Student: What is the target, and where does the binder sit?

Tutor: It is an Actinomycetes protein containing a chagasin domain, of proteinase inhibitor family I42. The site spans several strands and adjoining loops. Every effect on binding here comes from computed structures, with nothing measured in a laboratory.

Student: The target sequence is: MKTATRLTASLALGMALAATTAAVPGDATAAPHPHQIRAARSVTLTNADDGRTVTVARGDTVTVKLTGIRDQGVRWAWSEPAATAPGVLRRSRGGTSPDGGASAVFRAVGRGTSDVTAYRRCVAAPGHVCPRIVIRWRAAVVVK

The starting nanobody, numbered sequentially along its chain, is: EVQLVESGGGLVQAGGSLRLSCVASGIAVGLLYLAWYRQPPGNERDWVATIAGDRTDYADSVKGRFTVSRDNAKNTLYLQMNSLEPEDTATYYCWDLKRFIWGQGTLVTVSS

In silico complex, binder last:
């Protein structure tokens, strides 16, 4: 049996057709800005990024988060990260933690290159002896 | 992977000398921030000396008696210990200050 392929008399009139025209060009012609400004991005650098070079655009944010270190009854504490060229990277936030961590947030404000540097040193409780060496952390940030 | 292996420990009389070696592998020794530590029997590890680049530094208790150096061709850090005293008796460790990697240690015993 097979017969009754009913029709769509209700055609509903494909009136729906009119709707199809709506699907059209709006998008193609609505290219709103061939030069839409790129959304600001954030880059995070940590202890492992020592010696790294990164490239960002003006308006981007560079966050540096350095974890303090405890070992052998002493603590290794970071200085607050600083930019060497404030005209290229401007620090907007920064500080250190009692556990020896340090962080800072920089905004890329001008074309060029700036380093971000921080230094850790050993801090010992009375009765313990620390090496007096200072360990540098450094990353280079290129702003286009 | 960076590895550190110490050697050269042994028994020596007070006033004597020893040279300890720390052989590095996995990276050139000239790129390392290295330290000597020692652990006397029953005590915690104490810092002895540091070498980083061309800079050296020593704990006050060993200044003038101990010298740290390196030989890049042999990829080795040395600790020359002179005028040894019984209080220098300890297990001596080589340590990477940036990566926190320890060697297994070499025992030095100074008899009176």
């Amino acid at each position: 049996m097979k017969t009754a392929t009913r029709l769509t008399a209700s055609l509903a009139l494909g009136m729906a057709l009119a709707a199809t025209t709506a699907a059209v060009p709006g998008d193609a012609t609505a290219a709103p800005h061939p030069h839409q400004i790129r959304a600001a991005r954030s880059v995070t650098l940590t202890n492992a990024d020592d010696g790294r070079t990164v490239t960002v655009a003006r308006g981007d944010t560079v966050t540096v988060k350095l974890t303090g270190i405890r070992d052998q009854g002493v603590r290794w504490a970071w200085s607050e990260p600083a930019a060497t060229a404030p005209g290229v990277l401007r620090r907007s936030r920064g500080g250190t933690s009692p556990d020896g961590g340090a962080s800072a947030v920089f905004r890329a404000v001008g074309r060029g290159t700036s380093d971000v540097t921080a230094y850790r040193r050993c801090v010992a409780a009375p009765g313990h002896v620390c090496p007096r060496i200072v360990i540098r952390w450094r990353a280079a940030v290129v702003v286009k | 992977e960076v590895q550190l292996v110490e050697s050269g420990g042994g028994l020596v009389q007070a006033g004597g000398s020893l040279r300890l070696s720390c052989v590095a592998s996995g990276i050139a020794v000239g790129l390392l921030y290295l330290a000597w530590y020692r652990q006397p029997p029953g005590n915690e590890r104490d810092w002895v000396a540091t070498i980083a680049g061309d800079r050296t530094d020593y704990a006050d208790s060993v200044k003038g008696r101990f010298t740290v150096s390196r030989d890049n061709a042999k990829n080795t850090l040395y600790l020359q210990m002179n005028s040894l005293e019984p209080e220098d008796t300890a297990t001596y460790y080589c340590w990477d200050l940036k990566r926190f990697i320890w060697g297994q240690g070499t025992l030095v015993t100074v008899s009176s």

Would the T50Y, D57E, F100K variant be preferred over this starting design?

Tutor: No, the start is predicted to bind better, and the variant finds no reliable pose. In CDR2, binder T50 packs on target I133 and D57 forms a salt bridge with target R132. In CDR3, F100 lies against target I69 and R120, where lysine might be repelled by the arginine.

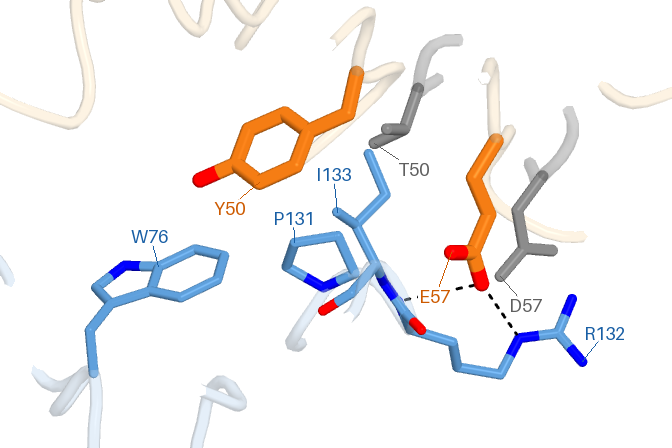
D57E and T50Y near target P131, R132 and I133, with old side chains gray, new ones orange and target residues blue. Only one of the repeated predictions is pictured each time, with dashes for its possible hydrogen bonds; a bond that most other predictions lack is treated as absent in the text.

Student: Is A52P, L97M, K98D, F100R expected to keep, gain or lose binding?

Tutor: It is likely to lose binding. Its placement is uncertain, but K98D reverses the charge that pairs with target D50, and F100R brings positive charge toward target R120. Either could outweigh changing A52, on target I133, or L97, on target W76.

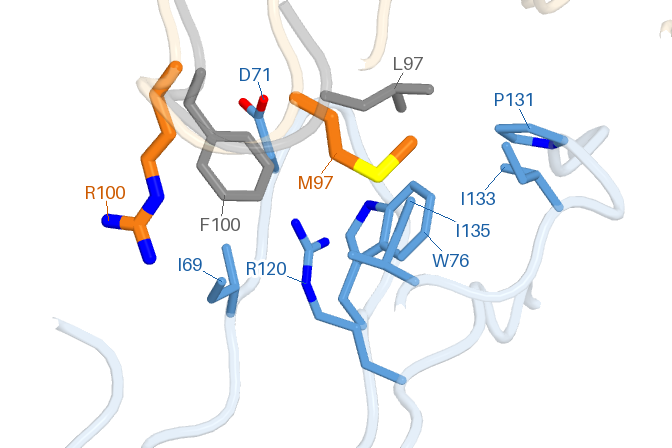
L97M and F100R, laid onto the earlier pose, near target I69, W76 and R120.

Student: Is Y33F, A52P, Y58I, L97F deleterious?

Tutor: Yes, it is predicted to be, with no settled pose. Binder Y33, in CDR1, packs on target I133 and I135, while Y58 and L97 make backbone hydrogen bonds to target R132 and R120. Proline might distort CDR2, but no edit is isolated.

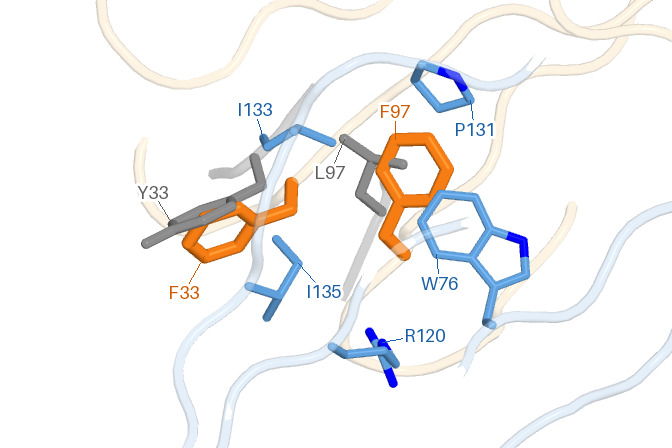
L97F and Y33F near target W76, R120, I133 and I135.

Student: Does Y33L, T50P, D57G help, hurt or stay neutral?

Tutor: It is predicted to hurt. Glycine cannot keep the salt bridge to target R132, and both other edits alter side chains resting on target I133. No dependable pose shows what replaces those contacts.

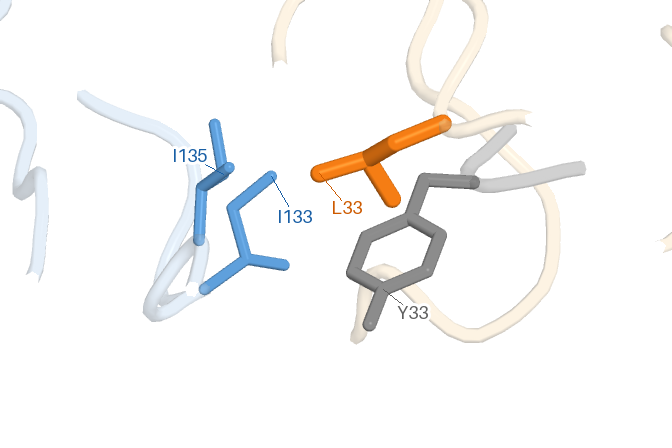
Y33L near target I133 and I135.

Student: Would A28S, Y33H, L97F, K98R be preferred?

Tutor: No, the start is predicted to bind better. Binder A28 has no steady contact, and arginine retains the charge facing target D50. Histidine may suit target I133 and I135 less than tyrosine does, though the pose is too uncertain to tell.

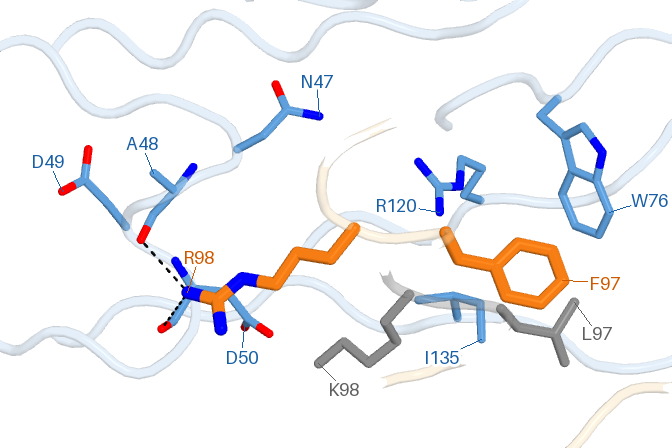
L97F and K98R near target D50, W76, R120 and I135.

Student: What is expected of Y33F, T50I, Y58A, K98R?

Tutor: A likely loss of binding, again without a clear pose. The edits are mostly mild, and binder Y58 bonds to target R132 through backbone, so the old contacts offer little explanation.

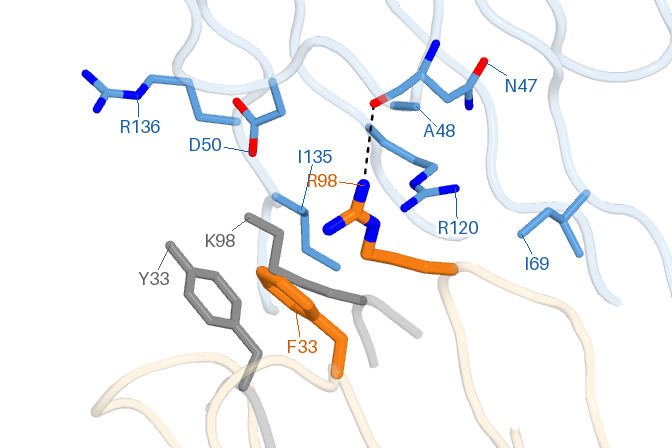
K98R and Y33F near target D50, R120 and I135.

Student: Is A52E, F100M deleterious?

Tutor: No, it is predicted to be advantageous and becomes the current lead. Binder E52 still packs on target I133. M100 keeps target I69 and R120 and adds W76, perhaps because flexible methionine fits between them. Binder E44 also gains packing on target Q72, and L97 on I133. The two edits share the credit.

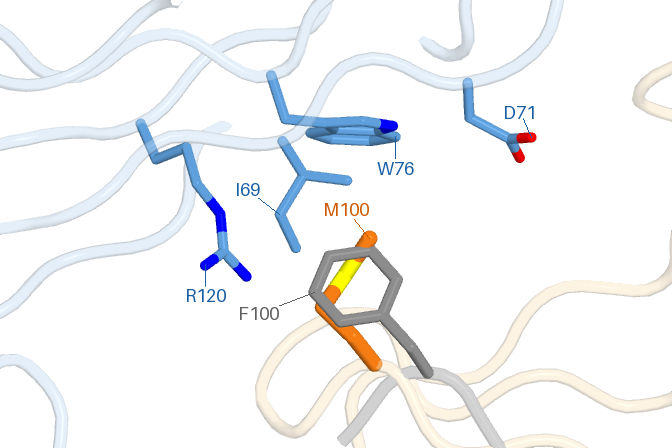
F100M near target I69, D71, W76 and R120.

Student: How would you rate L31S, E52A?

Tutor: It is predicted to hurt greatly, leaving no trustworthy pose. Alanine offers target I133 less surface than glutamate, yet it touches I133 in the starting design. Binder L31 has no steady target contact but might support CDR1, so the cause stays open.

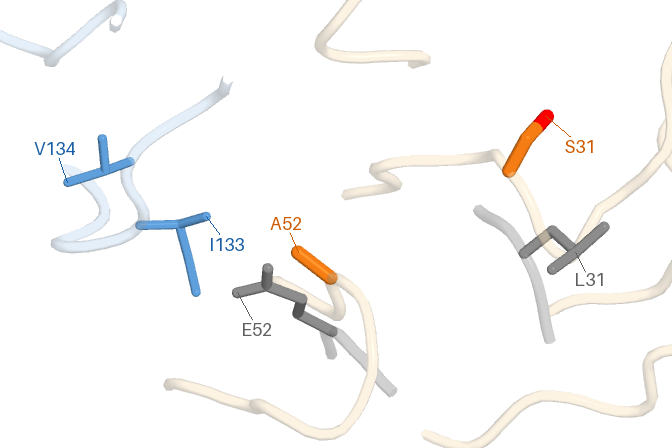
E52A and L31S near target I133 and V134.

Student: Would Y33V, T50W be preferred over the current lead?

Tutor: No, they are predicted to bind about equally, so the current lead stays. Binder V33 only grazes target I133 and I135, and E52 loses I133, while W50 packs on it. The larger ring may compensate for the smaller neighbour.

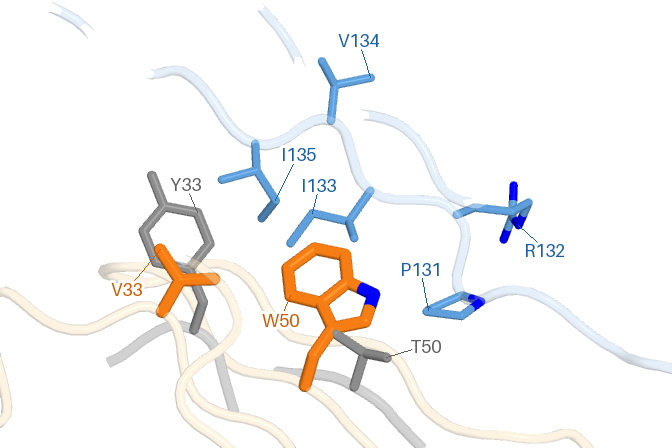
Y33V and T50W near target P131, I133 and I135.

Student: Should Y33V, D57S, L97V keep, gain or lose binding?

Tutor: It is likely to lose a great deal, and its pose is unresolved. Serine gives up the salt bridge to target R132, and the valines shorten side chains that reach target W76, I133 and I135. This time no larger residue offsets them.

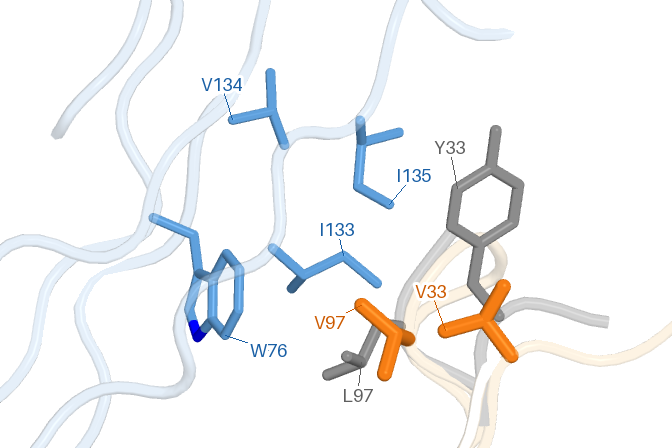
L97V and Y33V near target W76, I133 and I135.

Student: Is T56I, L97F, K98R deleterious?

Tutor: No, it is predicted to be highly advantageous and becomes the current lead. Binder F97 keeps the backbone bond to target R120 and packs on I133 and I135, trading away W76, while Y33 leaves both isoleucines. R98 retains the salt bridge to target D50 but sheds lysine's other contacts, and I56 makes no steady contact. In the framework, Y37 gains target V74 and W76, and Q39 bonds to Q72.

Student: L97F and K98R also appear in variants predicted to bind worse. What differs?

Tutor: Those also change binder Y33 and lack E52 and M100, so context probably matters.

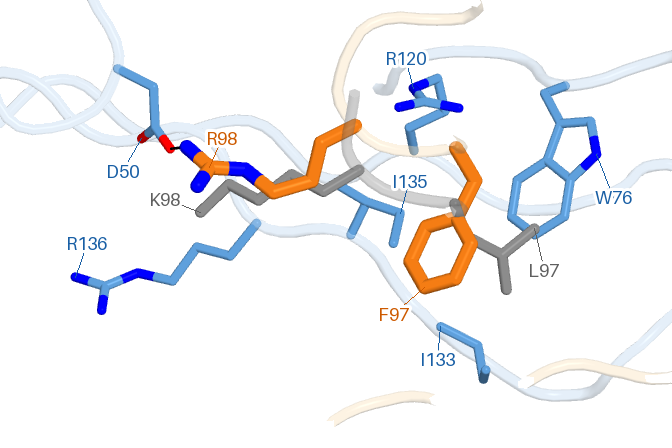
L97F and K98R near target D50, R120, I133 and I135.

Student: Does E52L, R98F help or hurt?

Tutor: It is predicted to hurt badly, with no convincing placement. Phenylalanine cannot form the salt bridge to target D50. Leucine should suit target I133 chemically, which casts suspicion on R98F without proving it.

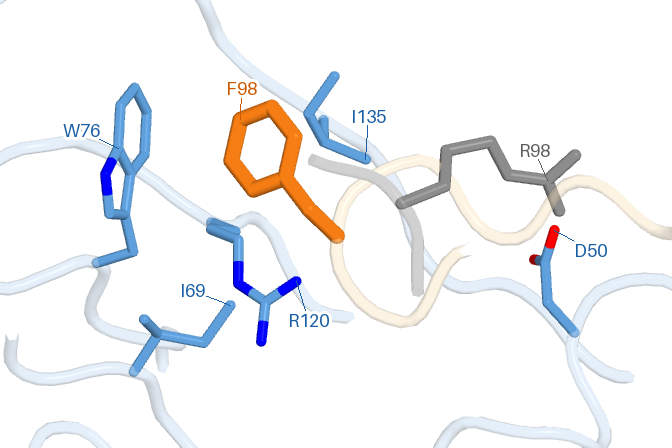
R98F near target D50, R120 and I135.

Student: Would F97I, R98K be preferred?

Tutor: No, the current lead is predicted to bind far better, and the variant lacks a firm pose. Lysine preserves the charge for target D50, but isoleucine removes the ring spanning target I133 and I135. That ring, or arginine's reach, may matter.

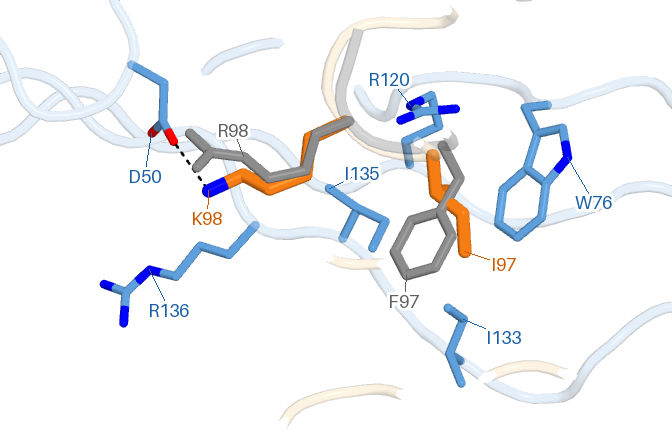
F97I and R98K near target D50, R120, I133 and I135.

Student: What is expected of G53R, D54G, W95H, F97Y?

Tutor: It is likely to gain binding and becomes the current lead. Binder Y97 keeps phenylalanine's contacts. H95 gives up tryptophan's packing on target I69 and W76, and positions 53 and 54 still make no steady contact. The framework contacts shift: R45 bonds to target Q72 and D46 engages H128 and the V129 backbone, while Y37 loses its bond to W76, and Q39 and E44 release Q72. The edited residues' own contacts do not explain the gain.

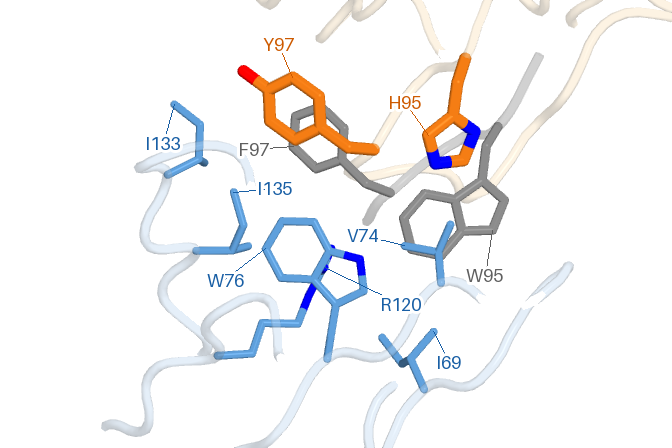
F97Y and W95H near target I69, W76, I133 and I135.

Student: Is T50W, D57E, Y97V deleterious?

Tutor: Yes, severely so in the prediction, and no pose stands out. Valine removes the ring over target I133 and I135, and glutamate lengthens the acid paired with target R132. T50W is tolerated alongside Y33V, so I suspect the other edits more.

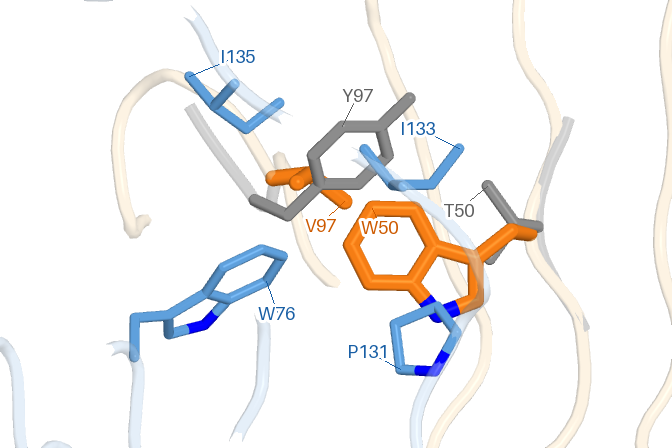
Y97V and T50W, laid onto the earlier pose, near target W76, I133 and I135.

Student: How would you rate Y58F, Y97N, M100E?

Tutor: It is predicted to hurt greatly, with the placement in doubt. Binder Y58 has no steady contact in the current lead. Asparagine puts a small polar group by target I133 and I135. M100 now packs on target I69 and D71, so glutamate there might meet a like charge.

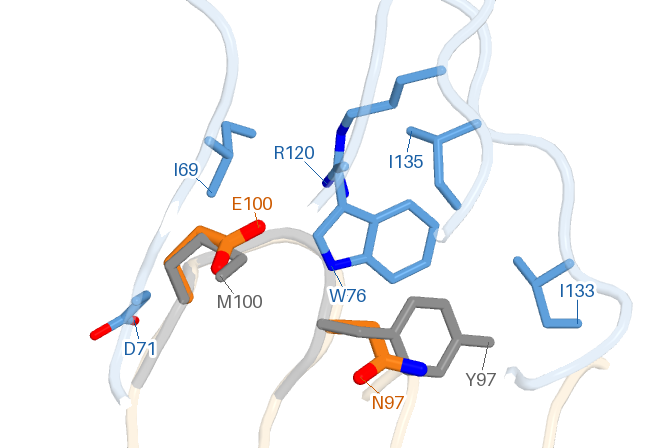
M100E and Y97N, laid onto the earlier pose, near target I69, D71, I133 and I135.

Student: Would D57N, Y58H, Y97W, R98T be preferred?

Tutor: No, the current lead is predicted to bind far better. Binder W97 adds packing on target W76 and P131, and H58 makes a backbone bond to R132. But N57 loses the salt bridge to R132, T98 drops arginine's packing on I135, and binder R53 approaches the like-charged target R136. Framework contacts with target V74 and Q72 also go. The extra packing apparently cannot cover these losses.

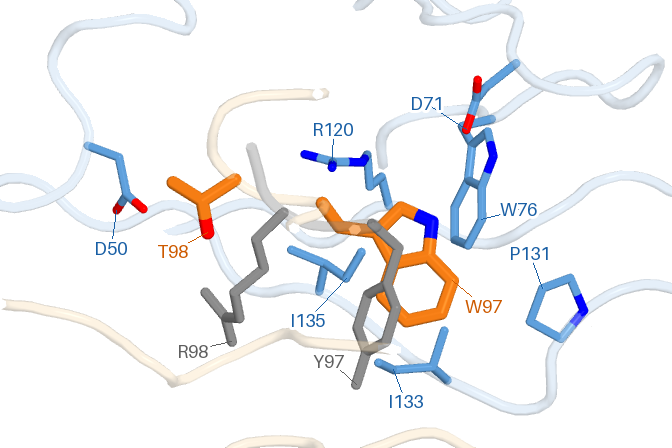
Y97W and R98T near target D50, W76, P131, I133 and I135.

Student: Should D57Y, Y58S, Y97N, R98S keep, gain or lose binding?

Tutor: It is likely to lose heavily, and no credible pose emerges. It removes the acid facing target R132, the ring on I133 and I135, and the arginine on I135, so several losses may combine.

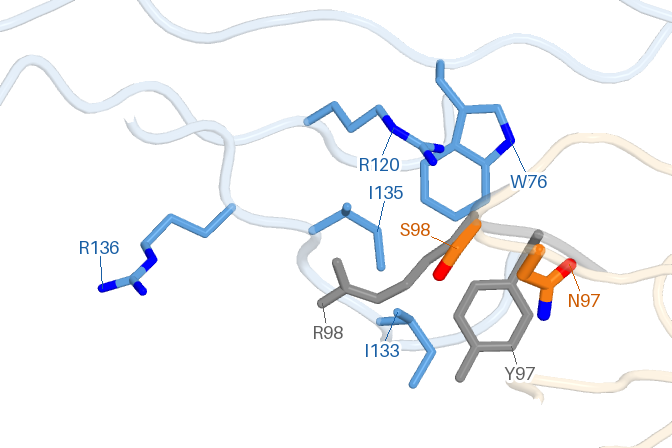
Y97N and R98S, laid onto the earlier pose, near target R120, I133 and I135.

Student: Which design comes out best overall?

Tutor: The one carrying A52E, G53R, D54G, T56I, W95H, L97Y, K98R and F100M. It is predicted to bind far better than the start, with a confidently modelled interface.

Its sequence is: EVQLVESGGGLVQAGGSLRLSCVASGIAVGLLYLAWYRQPPGNERDWVATIERGRIDYADSVKGRFTVSRDNAKNTLYLQMNSLEPEDTATYYCHDYRRMIWGQGTLVTVSS

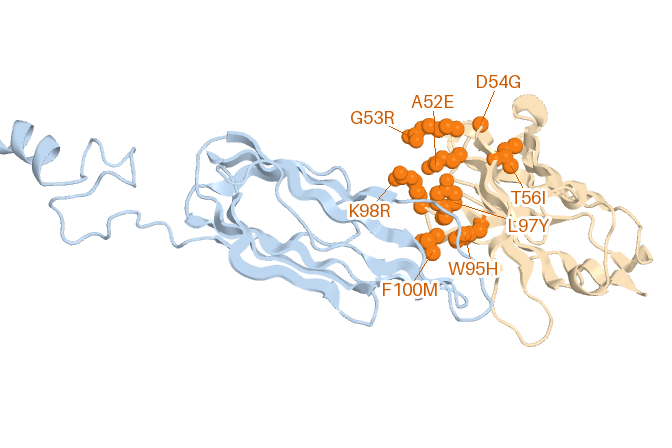
The final complex, with the target pale blue, the binder pale orange and side chains that differ from the start as orange spheres.

Student: What does this target want from a binder?

Tutor: The predictions favor covering target I133 and I135, with phenylalanine or tyrosine at binder 97, whose backbone bonds to target R120, and with T50 and E52 against I133. They favor aspartate at 57 for target R132, arginine at 98 near target I135 and D50, and uncharged methionine at 100 against target I69 and D71.

The unedited framework carries much of the rest. Binder Y37 packs on target V74, R45 bonds to Q72, D46 and W47 hold the loop from H128 to P131, and W102 meets D71, Q72 and V74.

The predictions argue against replacing D57, shrinking the ring at 97, removing the positive charge at 98, putting charge at 100 or adding proline to CDR2. These edits always come in combination, so each preference remains an inference.